# Mutating a Nanobody Against a Flavobacterium YopX Domain Protein

The target was a YopX protein domain-containing protein from Flavobacterium.

Target sequence: MKYKDELVFIDNETGEKLIFNFNTWIEVIKGIIVKYTNKDSLEAEDLIMKRNFLMPETYNQVIFYSHDTEYHWAMLLVYGDNYWLNGINSDEPIDYLEWDQEYRKVNSLKEESFEFV

Starting nanobody, numbered sequentially along its chain: QVQLQESGGGLVQAGGSLRLTCALSERAISGYVVGWFRQPPGKEREFVASLRWRTGKAHYTDSVKGRFTISRDNAENTLYLQMNSLKTEDTAVYYCAATRWQLGIRASDYDYWGQGTQVTVSS

Structure prediction before any mutation:
Amino acid sequence: MKYKDELVFIDNETGEKLIFNFNTWIEVIKGIIVKYTNKDSLEAEDLIMKRNFLMPETYNQVIFYSHDTEYHWAMLLVYGDNYWLNGINSDEPIDYLEWDQEYRKVNSLKEESFEFV
Amino acid sequence: QVQLQESGGGLVQAGGSLRLTCALSERAISGYVVGWFRQPPGKEREFVASLRWRTGKAHYTDSVKGRFTISRDNAENTLYLQMNSLKTEDTAVYYCAATRWQLGIRASDYDYWGQGTQVTVSS
């Protein structure tokens, strides 16, 4: 895959060091689309490709991806902007925490998409 | 959407301990980062600690590491800040806050705020 985990960034103002697990983040978004929408794996991949998430080069670019949950990003890809105004619930499903934990484990993904070191 | 209410502040002698509590609304909080900020007298609000609700993983400002512990009780929908070895410079109004941003250390990153609870550490 062209997405990578363990990308390291430093906020030059604070010295804060963060790790962005970009591949994990993308794979979790893909898994959400397949689990919680009517899209299959190929359709989910196509939506992600069309969105064209660039590999971040700066701390601020990682911050931009962190502005919403993986669930919210997934719903945006499938249903578009303001989807919650059109009857699609923006709250994570009741089973989401259990699904997320299992999905990451089964697919050997990182426990966190975003971490401070 | 998320409502927050702090409690547990008070007056304590230096070296003492306090436990702050923040009750959160029942709406889906699992995707949120929650945290504690404080506003010392005459200063801007500053980051203390944050916690990713989904995993319980915490992050702390350097001045509180080893002394403060942020935690949550998922069943009670409650955030805690255990403050040990308190110093006079810890005197501030403490606020709990929540955001959907997955990295939250600036006050501007947070969307929902409590009303604050006063902590006063005497020498």
């Amino acid at each position: 895959m062209k997405y990578k985990d363990e990308l390291v960034f430093i906020d030059n103002e604070t010295g804060e060091k963060l790790i962005f697990n970009f591949n994990t983040w993308i794979e979790v978004i893909k898994g959400i689309i397949v689990k919680y929408t009517n899209k299959d794996s190929l359709e989910a991949e196509d939506l992600i490709m069309k969105r064209n998430f660039l590999m971040p080069e700066t701390y601020n670019q990682v911050i931009f991806y962190s502005h919403d949950t993986e669930y919210h990003w997934a719903m945006l890809l499938v249903y578009g902007d303001n989807y919650w105004l059109n009857g699609i619930n923006s709250d994570e499903p009741i089973d989401y925490l259990e699904w997320d934990q299992e999905y990451r484990k089964v697919n050997s993904l990182k426990e966190e998409s975003f971490e401070f070191v | 959407q998320v409502q927050l209410q702090e409690s547990g502040g008070g007056l304590v002698q230096a070296g003492g301990s306090l436990r702050l509590t923040c009750a959160l609304s029942e709406r889906a909080i699992s995707g949120y980062v929650v945290g504690w900020f404080r506003q010392p007298p005459g200063k801007e609000r500053e980051f203390v600690a944050s916690l990713r609700w989904r995993t319980g993983k915490a992050h702390y400002t350097d001045s509180v590491k080893g002394r403060f512990t942020i935690s949550r009780d998922n069943a009670e929908n409650t955030l805690y800040l255990q403050m040990n070895s308190l110093k006079t410079e810890d005197t501030a109004v403490y606020y709990c806050a929540a955001t959907r941003w997955q990295l939250g250390i600036r006050a501007s990153d947070y969307d929902y705020w409590g009303q604050g609870t006063q902590v006063t550490v005497s020498s």

All structures and outcomes here were computed from models of the interface, not measured.

## Step 1: R52→T and I105→Y

In the nanobody's CDR2 loop, R52 formed a salt bridge with target E112 and a hydrogen bond to the backbone of target F114. In CDR3, I105 lay against target E16 and F116. With R52→T and I105→Y, the modelled interface deteriorated, and the starting sequence remained the working design. No reliable binding arrangement emerged. Threonine is short and uncharged, so it probably could not replace arginine's bonds, though the bulkier tyrosine may also have interfered.

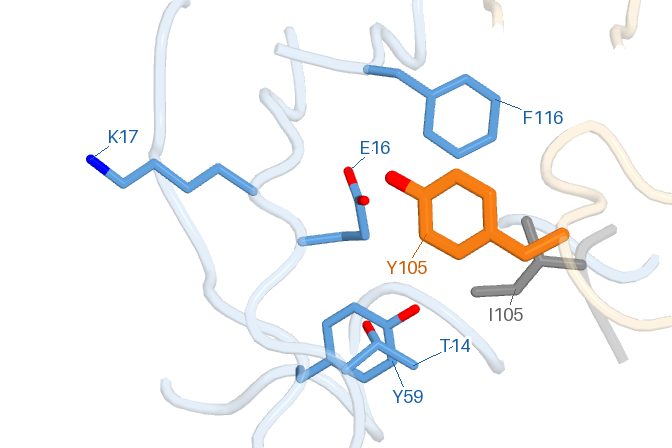
I105→Y near target E16, Y59 and F116, with the old side chain gray, the new one orange and target residues blue. Here and below, any dashes link polar atoms that lie close in one sampled model; the discussion ignores those that don't recur across predictions.

## Step 2: G104→P

The mutation G104→P replaced a CDR3 glycine that only grazed target F116. The modelled interface improved, and the proline was kept. It too only grazed F116, while binder H59 lost its contacts with target E16 and F116, and binder R106 its salt bridge to target D11. The contacts do not explain the gain; proline may have stiffened the loop in a suitable shape.

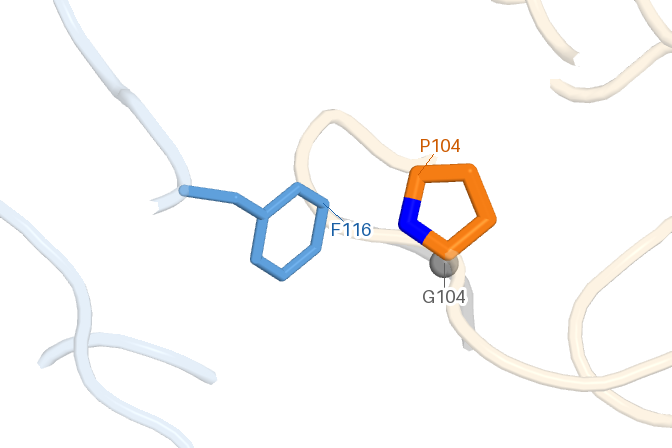
G104→P beside target F116.

## Step 3: L103→V and P104→R

CDR3 residue L103 sat in a largely hydrophobic patch of target L18, I63, S66, F114 and F116, with binder P104 at its edge. After L103→V and P104→R, the modelled interface deteriorated sharply, and both were discarded. The nanobody could not be placed with confidence. A flexible, charged arginine may have undone proline's restraint, although this pair alone could not separate the two effects.

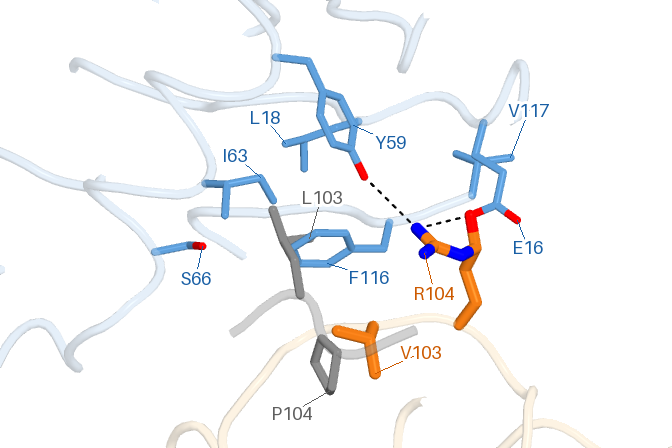
L103→V and P104→R among target L18, I63, S66 and F116.

## Step 4: A28→T and L103→V

A28→T altered a CDR1 residue that brushed target E92, and L103→V again shortened the leucine in the hydrophobic patch. The modelled interface improved, and both entered the working design. V103 kept all of leucine's partners, and T28 lightly touched target D91 and E92. Binder R106 gained a salt bridge to target E13, while binder R54 lost one to target E112. Valine's acceptance here points to P104→R as the likelier problem in step 3.

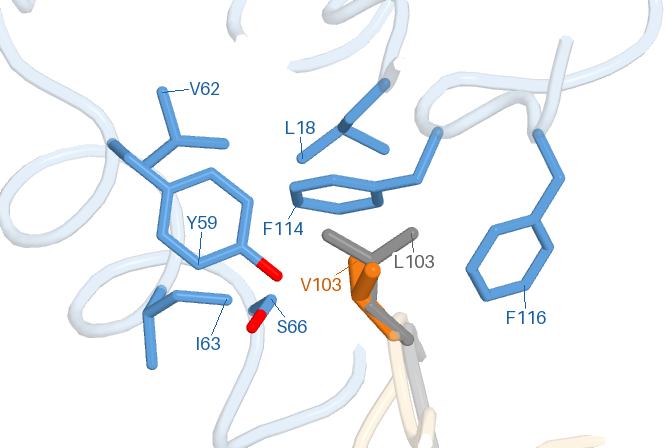
L103→V among target L18, I63, F114 and F116.

## Step 5: R100→H and V103→L

In CDR3, R100 made a salt bridge with target D68, and V103 occupied the hydrophobic patch. R100→H with V103→L made the modelled interface deteriorate, so neither was kept. Leucine met the same residues as valine. Histidine rested on target D68 and hydrogen-bonded to the backbone of target H67, but formed no salt bridge. The missing charge was a plausible cause, though salt bridges elsewhere also rearranged.

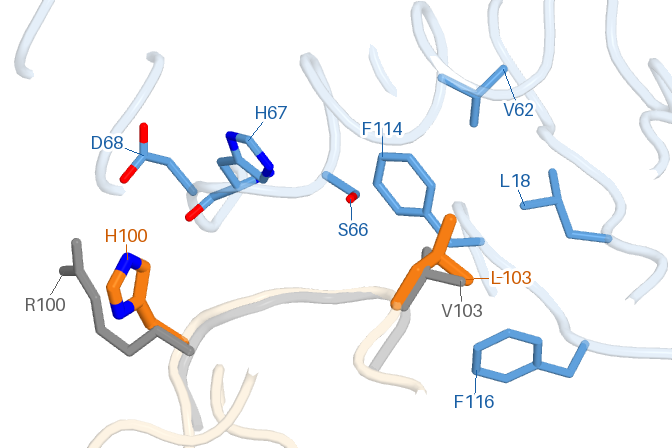
V103→L and R100→H with target L18, H67, D68 and F116.

## Step 6: T28→Y and R54→F

Binder T28 skimmed target D91 and E92. R54, in CDR2, lay against target L97, paired with target D100 and bonded to the backbone of target E111, close to the like charge of target R104. The modelled interface deteriorated greatly under T28→Y and R54→F, and the working design stood. No dependable complex was predicted; either aromatic ring may have fitted poorly among these charged residues.

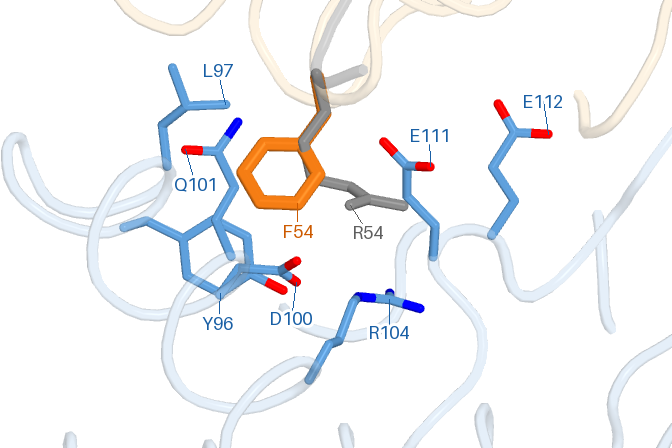
R54→F, overlaid on the earlier design's pose, near target L97, D100 and R104.

## Step 7: R54→E and R106→F

R54→E reversed the charge facing target D100, while R106→F replaced a CDR3 arginine that bridged to target D11 and E13. The modelled interface deteriorated severely, and the pair was dropped. The nanobody had no well-defined placement, probably because losing two positive charges and adding a negative one suited this acidic surface badly.

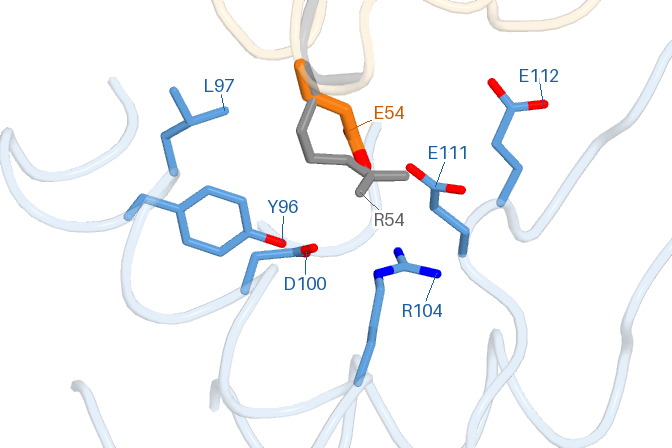
R54→E, superimposed on the earlier design's pose, with target D100, R104 and E111.

## Step 8: R52→W and W101→G

Binder R52 held target E112 and the backbone of target F114, while W101 in CDR3 leaned on target H67. Following R52→W and W101→G, the modelled interface deteriorated markedly, and neither was retained. The binding arrangement was again uncertain. As in step 1, losing arginine's bonds was a likely contributor, and glycine may also have loosened CDR3.

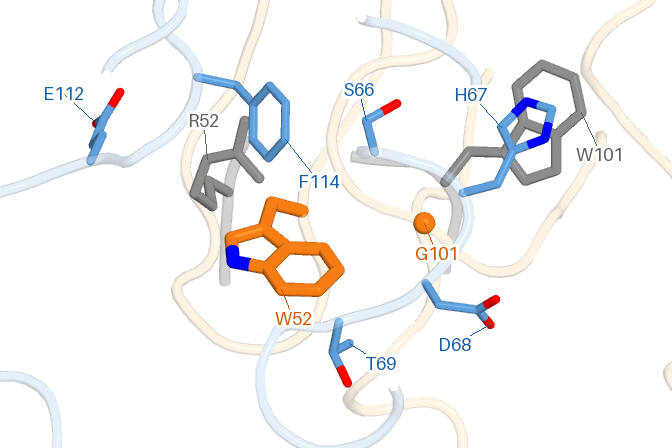
W101→G and R52→W near target H67, E112 and F114.

## Step 9: G31→S and I105→K

G31 in CDR1 scarcely reached target T69 and E92, and binder I105 rested on target F116. With G31→S and I105→K, the modelled interface improved, and both were carried forward. Serine settled against target T69 and hydrogen-bonded to target E92. Lysine kept the F116 contact, adding salt bridges to target D11 and E16 and a hydrogen bond to target Y59. Both plausibly helped: serine adds a hydroxyl with little bulk, and lysine combines a hydrocarbon stem with a charged tip.

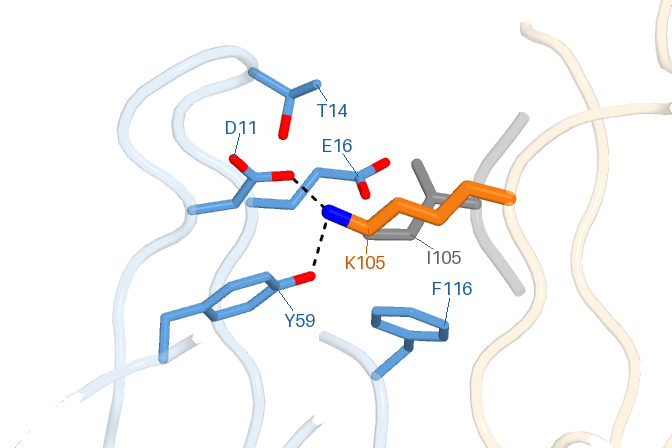
I105→K among target D11, E16, Y59 and F116.

## Step 10: R54→M

R54→M exchanged an arginine that touched target L97, D100 and R104 and bonded to target Q101 and E111. The modelled interface was essentially unchanged, and arginine stayed. Methionine gave up the salt bridge to target D100 but lay along target Y96, L97, D100 and Q101. That packing, with relief from repulsion by target R104, may have offset the loss.

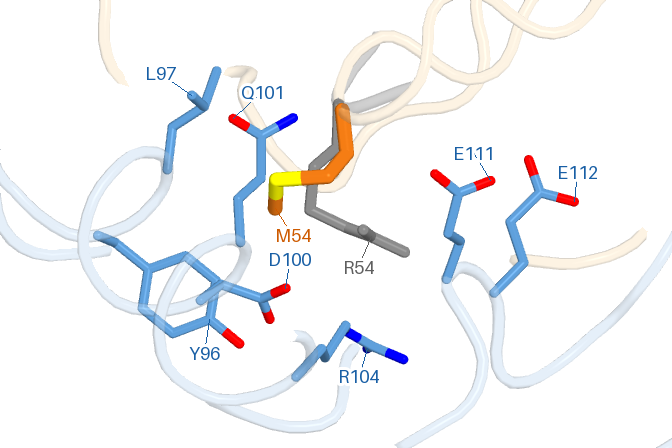
R54→M beside target Y96, L97, D100 and Q101.

## Step 11: T28→L and S31→Y

Binder T28 now packed against target D91 and E92, and binder S31 engaged target T69 and E92. T28→L and S31→Y caused the modelled interface to deteriorate steeply and were rejected. No convincing arrangement was found. Both replacements were larger and more hydrophobic, and may have crowded CDR1 away from the acidic target loop.

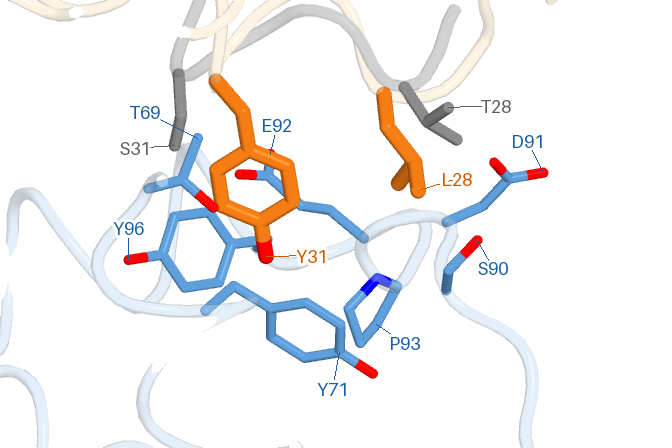
S31→Y and T28→L, laid onto the earlier design's pose, near target T69, D91 and E92.

## Step 12: S30→N and R100→I

S30 in CDR1 hydrogen-bonded to target E92 and touched target L97; binder R100 paired with target D68 and touched target T69. The modelled interface deteriorated with S30→N and R100→I, leaving the working design as it was. The L97 and T69 contacts survived, but both polar bonds disappeared. Together with step 5, this suggested that target D68 favors a positive partner, though neither step isolated the effect.

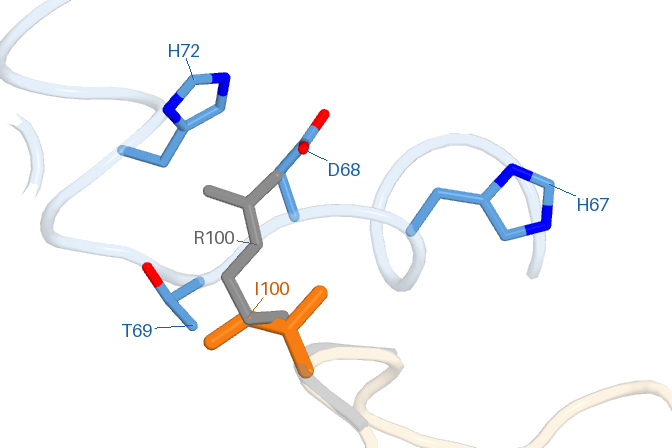
R100→I near target H67, D68 and T69.

## Step 13: R100→Y and Q102→F

R100→Y removed the charge facing target D68. Q102→F changed a CDR3 residue that nestled against target S66 and F114, bonding backbone to backbone with S66. The modelled interface deteriorated heavily, and both were set aside. The complex could not be predicted reliably. Besides costing the salt bridge, the new rings may have prevented the close approach that a backbone bond requires.

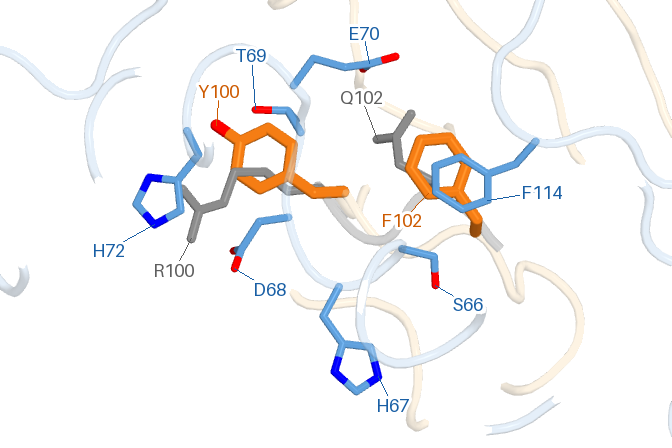
Q102→F and R100→Y, overlaid on the earlier design's pose, with target S66, D68 and F114.

## Step 14: E26→K and W101→N

E26 in CDR1 sat near the similarly negative target D91, and binder W101 lay on target H67. After E26→K and W101→N, the modelled interface improved, and both joined the working design. Lysine formed a salt bridge with D91, asparagine only brushed target S66 and H67, and binder R100 gained packing against target D68. Turning repulsion into attraction was a likely benefit, though not tested alone; the tryptophan appeared dispensable.

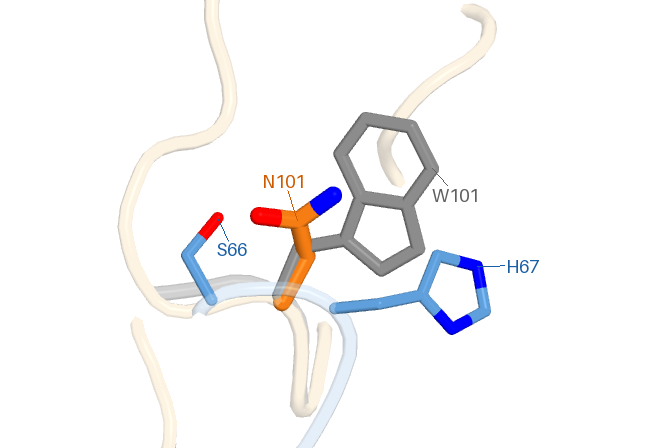
W101→N beside target S66 and H67.

## Step 15: S31→D and T55→R

Binder S31 hydrogen-bonded to target E92, while T55 in CDR2 fitted against target E111 and E112, bonding to the latter. With S31→D and T55→R, the modelled interface deteriorated drastically, and neither was adopted. No trustworthy placement remained. Aspartate probably repelled target E92, and arginine, despite its complementary charge, may have been too long for threonine's space.

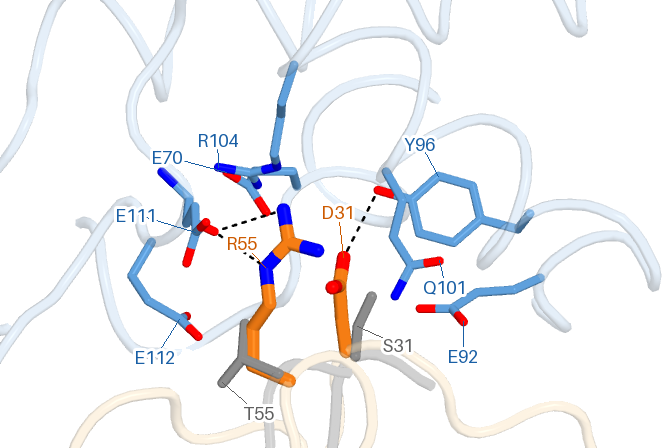
S31→D and T55→R with target E92, E111 and E112.

## Step 16: K57→R

K57→R replaced a CDR2 lysine that bridged to target E111 and touched target E112. The modelled interface held about level, so lysine remained. Arginine preserved those contacts and added a salt bridge to E112, suggesting that either long, positive side chain served here.

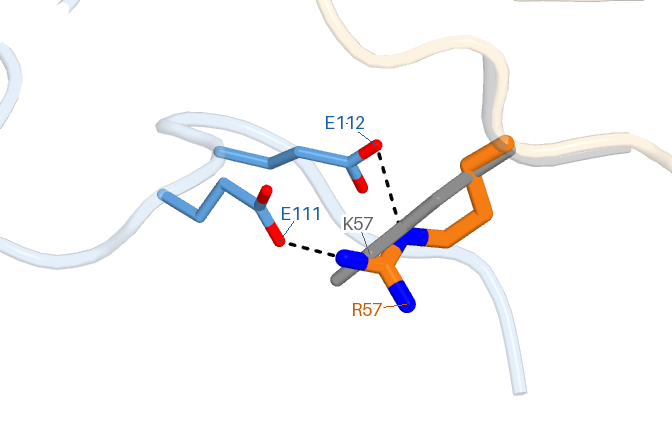
K57→R beside target E111 and E112.

## Step 17: K57→G and P104→V

K57→G removed the side chain facing target E111 and E112, and P104→V replaced the proline skirting target F116. The modelled interface deteriorated greatly, and the working design was retained. Glycine made no persistent contact, valine still only grazed F116, and binder R100 lost its packing on target D68. The missing salt bridge and a less constrained CDR3 could both have contributed.

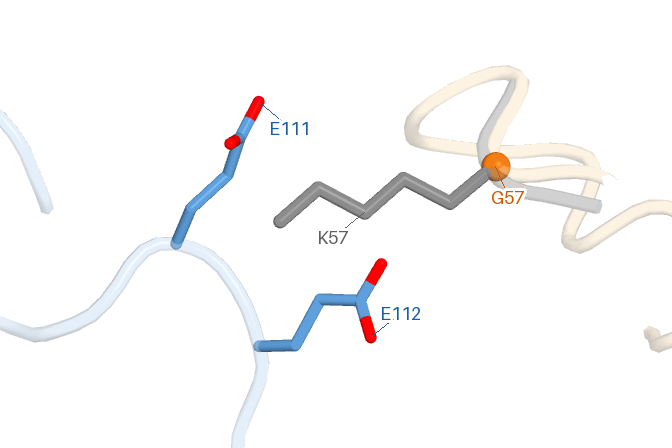
K57→G next to target E111 and E112.

## Step 18: S30→A and K105→R

Binder S30 contacted target E92 and L97, while binder K105 bridged to target D11 and E16 and rested on target F116. The modelled interface improved with S30→A and K105→R, and both were kept. Alanine retained the L97 contact without the hydrogen bond to E92. Arginine lost D11 but held E16 and F116, and hydrogen-bonded to target Y59 and the backbone of target K17. Its broad head, with several hydrogen-bond donors, may have suited this site, although alanine's share was unresolved.

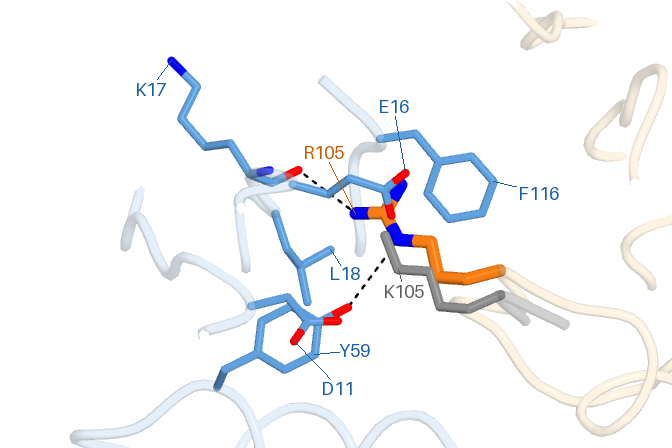
K105→R among target E16, K17, Y59 and F116.

## Step 19: K26→L and S31→I

Binder K26 paired with target D91, and binder S31 touched target T69 while bonding to target E92 through side chain and backbone. Under K26→L and S31→I, the modelled interface deteriorated sharply, and both were discarded. The nanobody's position became uncertain, probably because hydrocarbon side chains could not replace the polar bonds to this acidic loop.

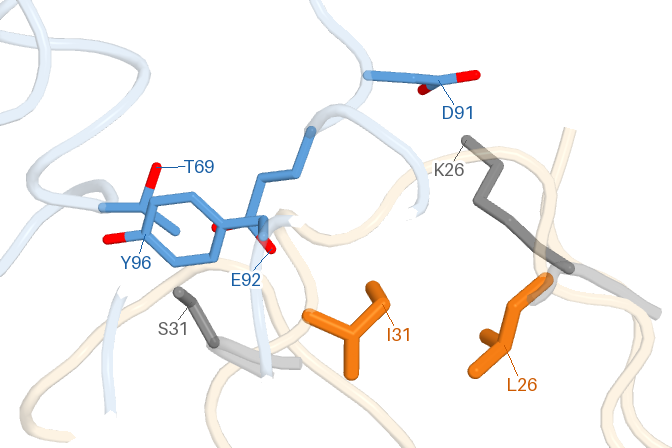
S31→I and K26→L, superimposed on the earlier design's pose, near target T69, D91 and E92.

## The final design and what the predictions favor

The best design was the one from step 18, whose modelled interface was confidently predicted and greatly improved over the start. It carried E26→K, A28→T, S30→A, G31→S, W101→N, L103→V, G104→P and I105→R.

Final sequence: QVQLQESGGGLVQAGGSLRLTCALSKRTIASYVVGWFRQPPGKEREFVASLRWRTGKAHYTDSVKGRFTISRDNAENTLYLQMNSLKTEDTAVYYCAATRNQVPRRASDYDYWGQGTQVTVSS

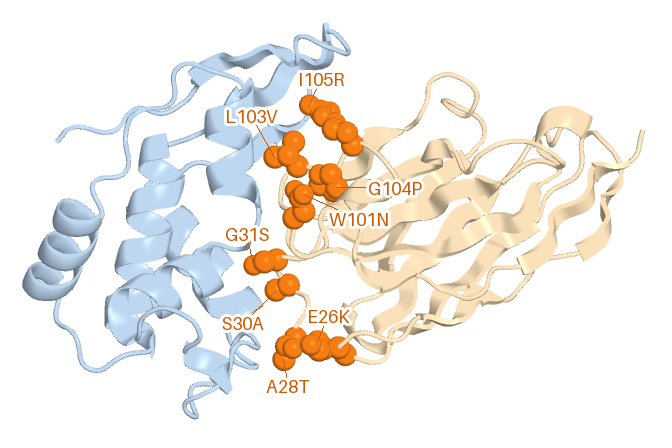
The whole final complex, with the target pale blue, the binder pale orange and side chains that differ from the start as orange spheres.

The predictions favor a compact hydrophobic contact surrounded by positive and small polar side chains, although paired mutations leave most individual contributions inferred. In CDR3, that means valine or leucine at 103 against target L18, I63, F114 and F116, flanked by glutamine at 102 and proline at 104. Arginine at 100 meets target D68, and arginine or lysine at 105 engages target E16 and F116.

In CDR2, the models favor R52, T55 and a positive residue at 57 against target E111 and E112. Position 54 accepts a long, flexible arginine or methionine. In CDR1, they favor lysine at 26 and small residues at 28, 30 and 31, with serine at 31 bonding to target E92.

The changes to avoid, by these predictions, are negative charges facing the target's acidic residues, bulky hydrophobic groups in CDR1, and removal of the positive side chains at binder positions 52, 57 and 100.